Mutational analysis of a minibinder against a VOC domain-containing protein

The starting design is a 67-residue minibinder with three strands and a helix. It has no reliably predicted position on its target, a VOC domain-containing protein, which may be represented here by a single domain.

Target: MILNHVSVGASDVVKAVGFYDSVLSTLSIKRAHYIENIAAAYGENFEFWVGSPCEGKATSSNGAHVAFNAPSKEAVDQFYARAIELGGSCAGKPGLRPEYGEAYYAAFVRDLDGNKIEAVSM

Starting design: GIRTMRKAFELEKADGTKVNITINMEMDDDGISVSRVTASTSVYDSETMDAIKEQVILMHRELLAQQ

All structures and outcomes come from computational prediction, and none is measured experimentally. Each mutant is built from, and compared with, the working design: the best so far, initially the starting design. Residues belong to the binder unless labelled as the target's.

1. The mutations p.Ser46Val, p.Lys53Leu and p.Ile57Leu alter helix residues with no established target partners. The mutant is predicted to bind more weakly and is dropped. Its more hydrophobic helix does not yield a defined binding mode.

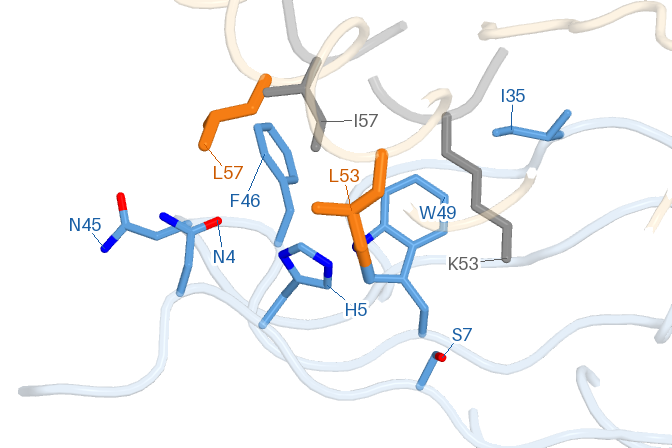
Mutations p.Lys53Leu and p.Ile57Leu with target Ile35, Phe46 and Trp49; old side chains are gray, new ones orange and target residues blue. Here and below, any dashes link polar atoms that lie close in one sampled model; the discussion ignores those that don't recur across predictions.

2. This mutant combines p.Met25Phe in the second strand, p.Arg36Phe and p.Val37His in the third, and p.Asp45Asn in a loop. It underperforms in silico and is discarded. Its placement is uncertain, so contacts offer no explanation.

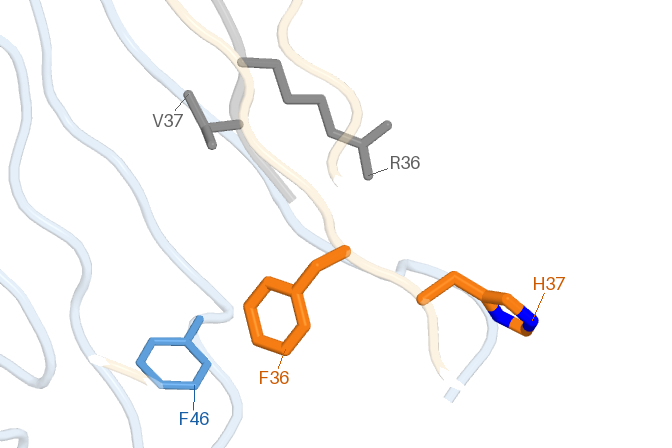
Mutations p.Arg36Phe and p.Val37His with target Phe46, the old binder overlaid on the new pose.

3. The strands receive p.Met25Ile and p.Val37Ile, while p.Ile52Lys and p.Ile57Arg add positive charge to the helix. The modelled interaction gets weaker, the orientation stays unresolved, and the starting design is retained.

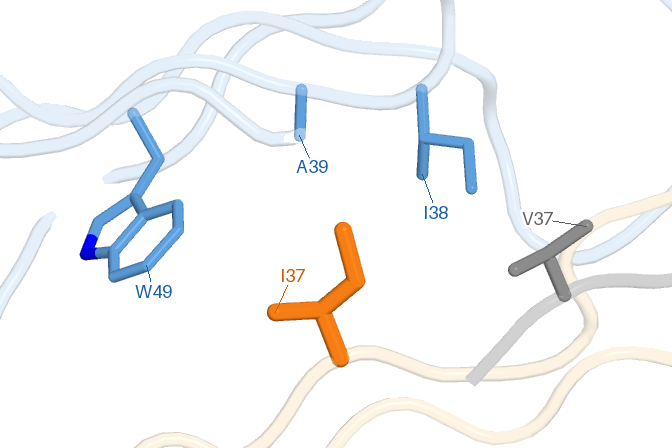
Mutation p.Val37Ile with target Ile38, Ala39 and Trp49, the old binder overlaid on the new pose.

4. In the third strand, p.Val37Ile and p.Ala39Ser enlarge two side chains slightly, and p.His60Phe makes a helix position nonpolar. The set is predicted to impair binding and is not kept. No dependable interface emerges.

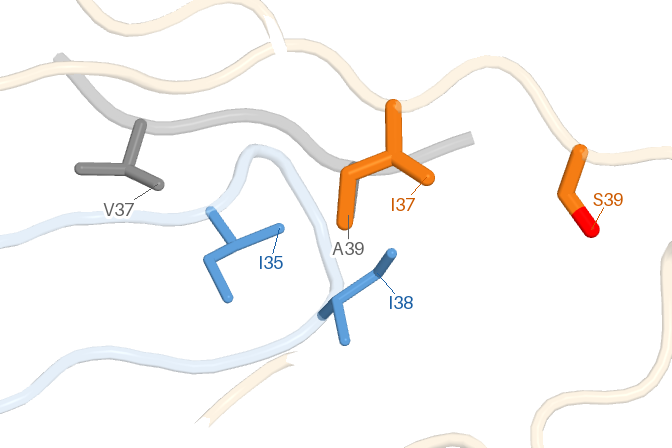
Mutations p.Val37Ile and p.Ala39Ser with target Ile35 and Ile38, the old binder overlaid on the new pose.

5. Here p.Thr38Val and p.Asp45Ser alter the third strand and following loop, alongside p.Ile52Glu and p.Lys53Phe in the helix. The combination is predicted to be damaging and is rejected, with docking too uncertain to suggest why.

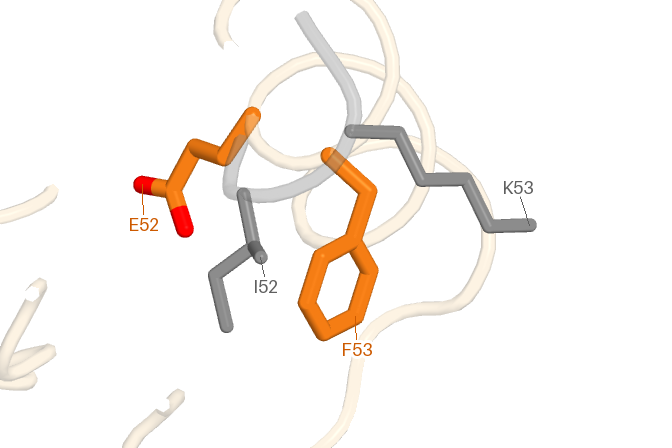
Mutations p.Lys53Phe and p.Ile52Glu, the old binder overlaid on the new pose, with no target residue in range.

6. Charged side chains enter the third strand, loop and helix through p.Val34Lys, p.Asp45Glu and p.Ile52Arg, accompanied by p.Ile57Tyr. Predicted binding weakens, and the mutant, which finds no settled site, is set aside.

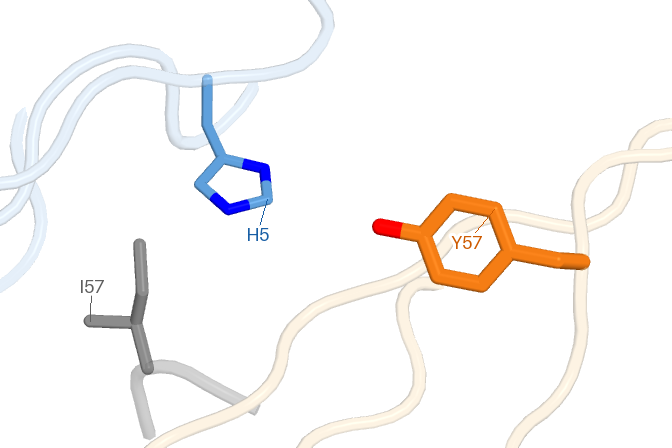
Mutation p.Ile57Tyr with target His5, the old binder overlaid on the new pose.

7. The third strand takes p.Arg36Lys and p.Val37Tyr, and the helix takes p.Val56Thr and p.Ile57Phe. The mutant underperforms in silico and is dropped. The added aromatic rings provide no identifiable anchor.

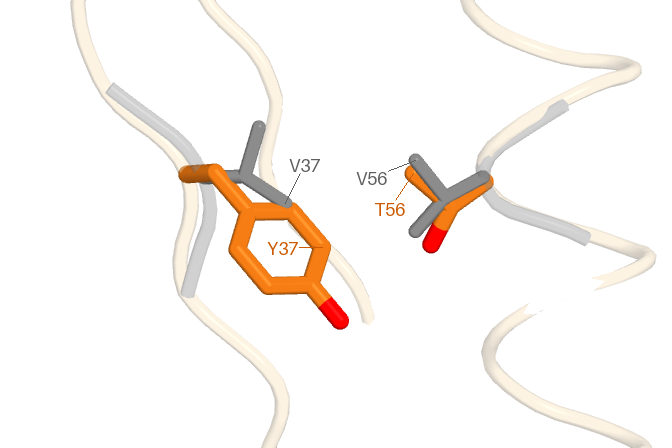
Mutations p.Val37Tyr and p.Val56Thr, the old binder overlaid on the new pose, with no target residue in range.

8. Strand mutation p.Arg36Tyr and loop mutation p.Asp45Glu accompany p.Ile52Lys and p.Lys53His in the helix. Together they are predicted to impair binding, and none is kept. The geometry of the complex remains ambiguous.

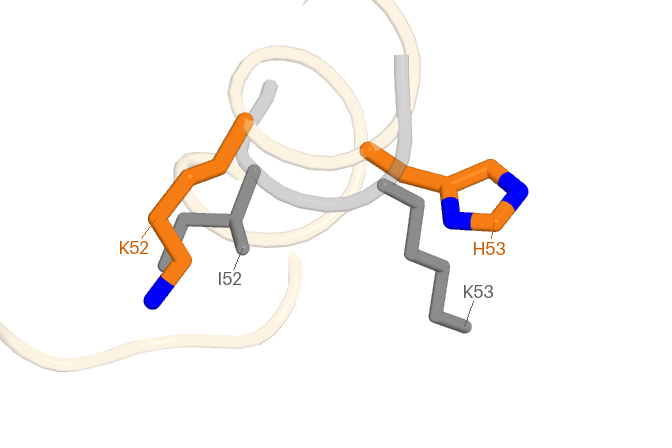
Mutations p.Lys53His and p.Ile52Lys, the old binder overlaid on the new pose, with no target residue in range.

9. The mutations p.Val37Leu in the third strand and p.Ile52Met and p.Ile57Val in the helix change shape while preserving hydrophobicity. The modelled interaction gets weaker, without trustworthy contacts to explain it. The working design is unchanged.

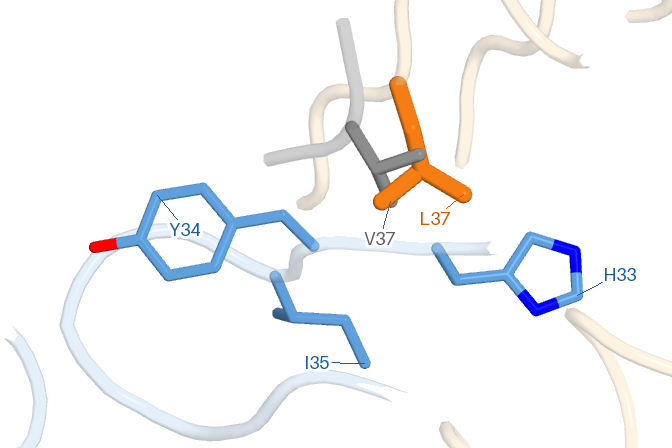
Mutation p.Val37Leu with target His33, Tyr34 and Ile35.

10. This mutant carries p.Val37Asp in the third strand, p.Tyr44Trp in the loop, and p.Ser46Thr and p.Ile57Leu in the helix. It is predicted to bind more weakly, still lacks a clear orientation, and is discarded.

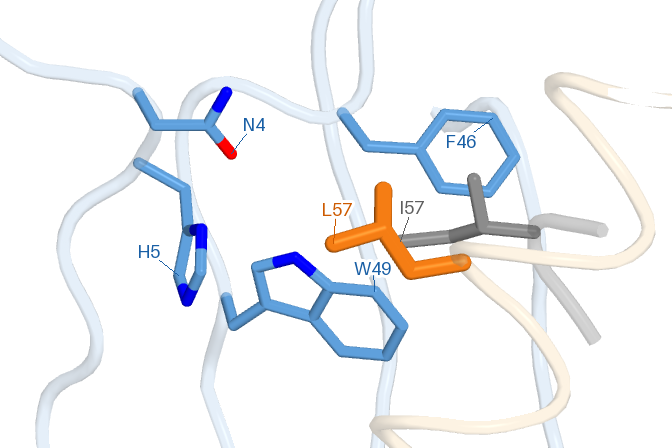
Mutation p.Ile57Leu with target Asn4, His5, Phe46 and Trp49.

11. This mutant combines p.Val34Arg in the third strand, p.Met49Leu in the helix and p.Gln67Ala at the C-terminus. It is predicted to bind far more tightly and becomes the working design. The binder now sits in a defined position: Arg34 lies against target Tyr34 and Glu36 and forms a salt bridge with the latter, Leu49 meets target Cys54, and Ala67 has no lasting partner. Arginine plausibly anchors the strand through its long stem and charged tip, although its effect is not isolated. Lysine here, amid other mutations in mutant 6, gives no such gain, so positive charge alone is no guarantee.

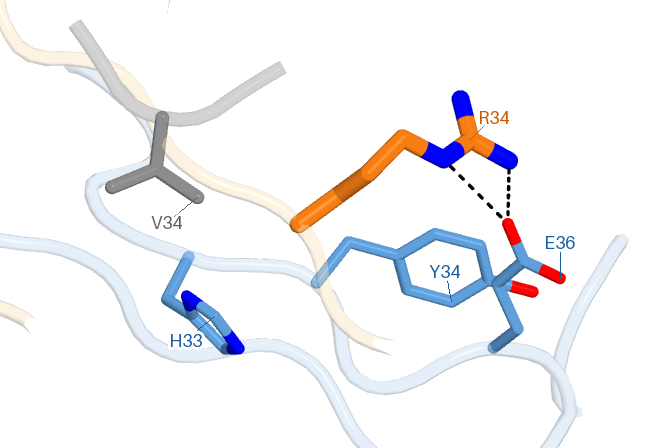
Mutation p.Val34Arg with target His33, Tyr34 and Glu36, the old binder overlaid on the new pose.

12. The reversions p.Arg34Val and p.Leu49Met join the strand mutations p.Thr17Val and p.Ile32Gln. Beforehand, Arg34 engages target Tyr34 and Glu36, Leu49 target Cys54, and Ile32 target Ala32, while Thr17 has no stable contact. The modelled interaction gets much weaker, and the mutant is rejected. The defined placement disappears, consistent with losing the salt bridge and nonpolar packing, though their shares cannot be separated.

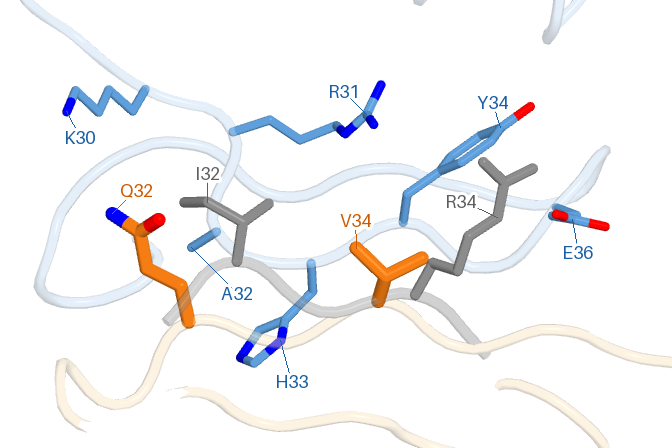
Mutations p.Arg34Val and p.Ile32Gln with target Arg31, Ala32, Tyr34 and Glu36.

13. The mutations are p.Lys7Thr, p.Ile32Gln, p.Ile57Val and p.Ala67Gln. Ile32 rests on target Ala32 and Ile57 on target Phe46 and Trp49; the other two lack persistent partners. The set is predicted to be severely damaging and is dropped. Val57 keeps both aromatic contacts, but Gln32 only grazes target Ala32. Ser33 loses hydrogen bonds to target Ala32 and His33, while Ser35 gains contacts with both and Val37 reaches target His33. This suggests that the third strand slips along the target, perhaps because glutamine holds position 32 less well than isoleucine.

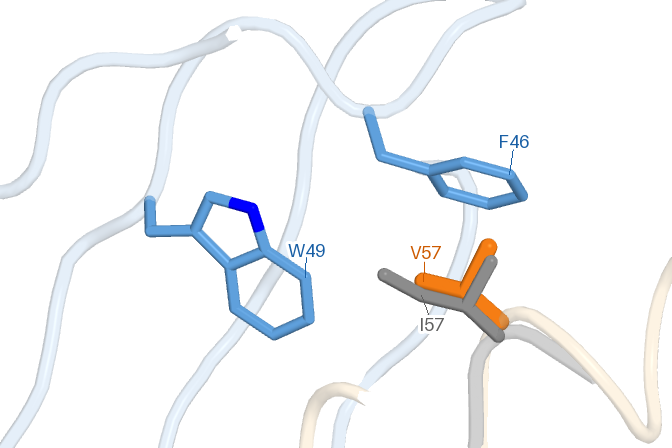
Mutation p.Ile57Val with target Phe46 and Trp49.

14. Here p.Met25Leu, p.Arg36Glu and p.Ile52Glu replace residues that respectively lie against target His33, form a salt bridge with target Glu36, and brush target Ile35. The mutant is predicted to bind far more weakly and is discarded. It cannot be placed reliably. Repulsion between binder Glu36 and target Glu36 is a likely contributor, as is a charge beside the nonpolar target Ile35.

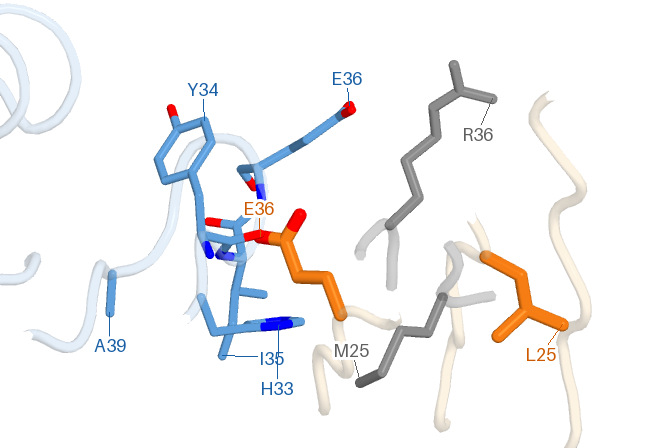
Mutations p.Met25Leu and p.Arg36Glu with target His33, Tyr34 and Glu36, the mutant overlaid on the earlier design's pose.

15. The third strand receives p.Ile32Ala, p.Ser33Thr and p.Arg36Tyr. Ile32 contacts target Ala32, Ser33 hydrogen-bonds to target Ala32, His33 and Tyr34, and Arg36 pairs with target Glu36. The mutant underperforms greatly in silico and is not kept. Thr33 preserves the hydrogen bonds, but binder Ala32 scarcely reaches target Arg31 and Ala32, and Tyr36 meets target Glu36 without a salt bridge. Reduced packing and lost charge pairing are therefore the likelier causes.

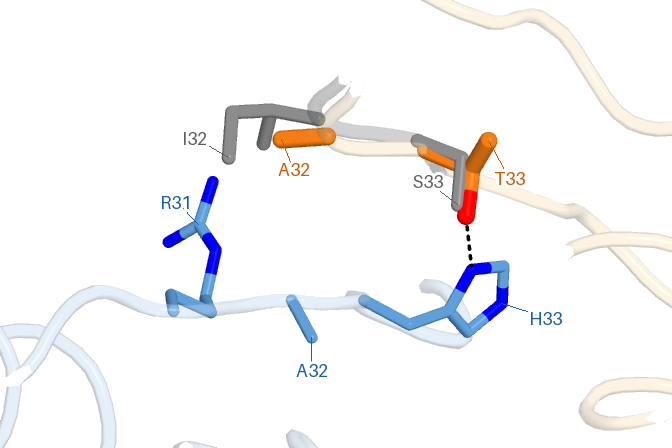
Mutations p.Ser33Thr and p.Ile32Ala with target Arg31, Ala32 and His33.

16. The mutations p.Tyr44Trp, p.Ile52Leu and p.Lys53Met alter residues that respectively contact target Ile38, skim target Ile35 and lie against target Trp49. They are predicted to impair binding and are rejected. Trp44 and Met53 keep the same partners, and Leu52 settles against target Ile35 and Ile38, but Val37 loses target Ile38. The new side chains may displace existing packing instead of adding to it.

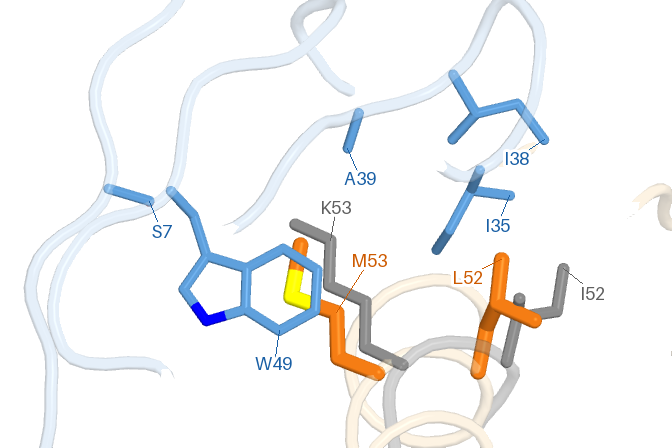
Mutations p.Lys53Met and p.Ile52Leu with target Ile35, Ile38 and Trp49.

17. This mutant carries p.Gly1Ser at the N-terminus and p.Ser46Gly, p.Ile57Val and p.Leu64Lys in the helix. Ser46 contacts target Cys54 and Ile57 target Phe46 and Trp49, whereas Gly1 and Leu64 have no stable partners. It outperforms mutant 11 in silico and becomes the working design. Val57 retains both aromatic contacts, Gly46 only grazes target Cys54, and Ser1 and Lys64 remain unengaged. These contacts do not explain the gain. The presence of Val57 does suggest that it is not the main liability in mutant 13.

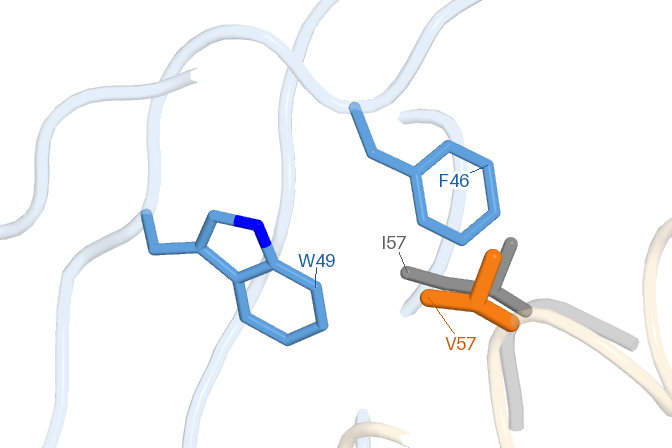
Mutation p.Ile57Val with target Phe46 and Trp49.

18. The mutations are p.Met25Asn, p.Arg34Tyr, p.Arg36His and p.Lys53Leu. Met25 contacts target His33 and Lys53 target Trp49. Both arginines touch target Glu36, though only Arg34, which also lies against target Tyr34, now forms a salt bridge. The modelled interaction gets far weaker, and the mutant is dropped. No clear binding mode survives, plausibly because both arginines are gone, although the other mutations may contribute.

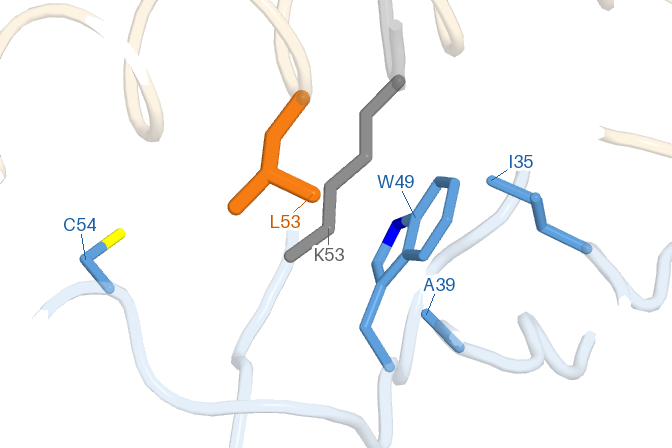
Mutation p.Lys53Leu with target Ile35, Ala39, Trp49 and Cys54, the mutant overlaid on the earlier design's pose.

19. Here p.Arg34Ala accompanies p.Asp45Arg, p.Gly46Ala and p.Lys53Phe. Arg34 engages target Tyr34 and Glu36 near the like-charged target Arg31, Asp45 and Gly46 brush target Cys54, and Lys53 rests on target Trp49. The mutant is predicted to bind more weakly and is discarded. Ala34, Arg45 and Ala46 make only glancing contacts. Phe53 turns to target Ile35, Ile38 and Ala39, while Tyr44 loses target Ile38 and Ile52 loses target Ile35. The ring's new packing apparently fails to offset its displaced neighbours and the missing salt bridge.

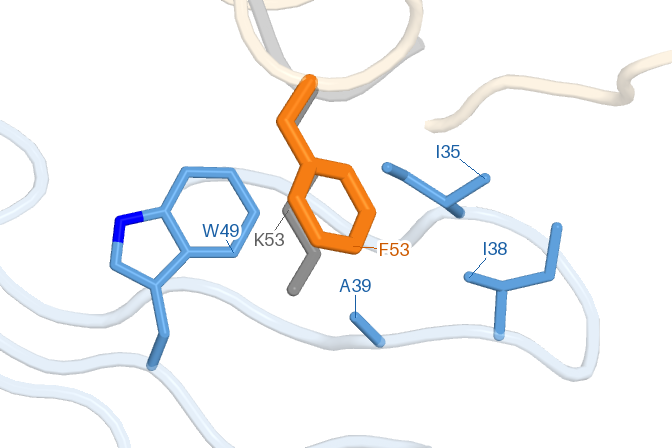
Mutation p.Lys53Phe with target Ile35, Ile38, Ala39 and Trp49.

The best design overall is mutant 17, which carries p.Gly1Ser, p.Val34Arg, p.Ser46Gly, p.Met49Leu, p.Ile57Val, p.Leu64Lys and p.Gln67Ala. It is predicted to bind far more tightly than the starting design, through a confidently modelled interface.

Final design: SIRTMRKAFELEKADGTKVNITINMEMDDDGISRSRVTASTSVYDGETLDAIKEQVVLMHRELKAQA

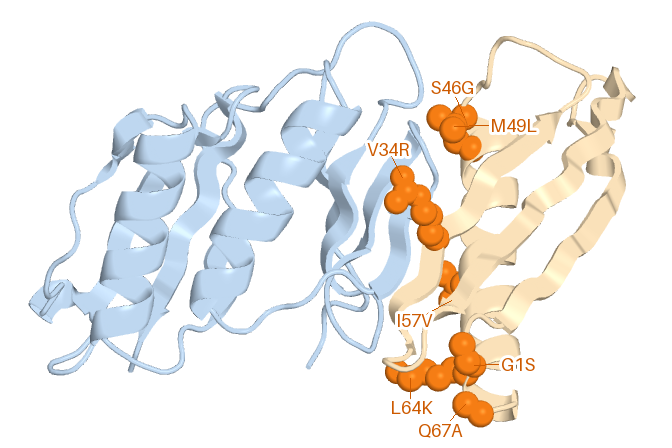
The final complex, with the target pale blue, the binder pale orange and side chains that differ from the start as orange spheres.

The predictions favor a binder that pairs its third strand with the target strand running from Ala32 to Ile35. Ser33 and Ser35 supply backbone hydrogen bonds to target Ala32, Tyr34 and Glu36, and their small polar side chains bond to target His33. Around them, the preferred pattern is a sizeable nonpolar residue at 32 against target Ala32, and arginines at 34 and 36 facing target Glu36. Mostly nonpolar packing completes the interface: Met25 and Val56 meet target His33, Ile52 and Val56 target Ile35, Val37 and Tyr44 target Ile38, Lys53 and Val57 target Trp49, and Val57 and His60 target Phe46.

Because every mutant combines several mutations, these positional preferences remain inferences. The predictions argue against a small or polar residue at 32, removal of either arginine, acidic residues at 36 and 52, and hydrophobic replacements at 44, 52 and 53 that compete with neighbours already covering target Ile35 and Ile38.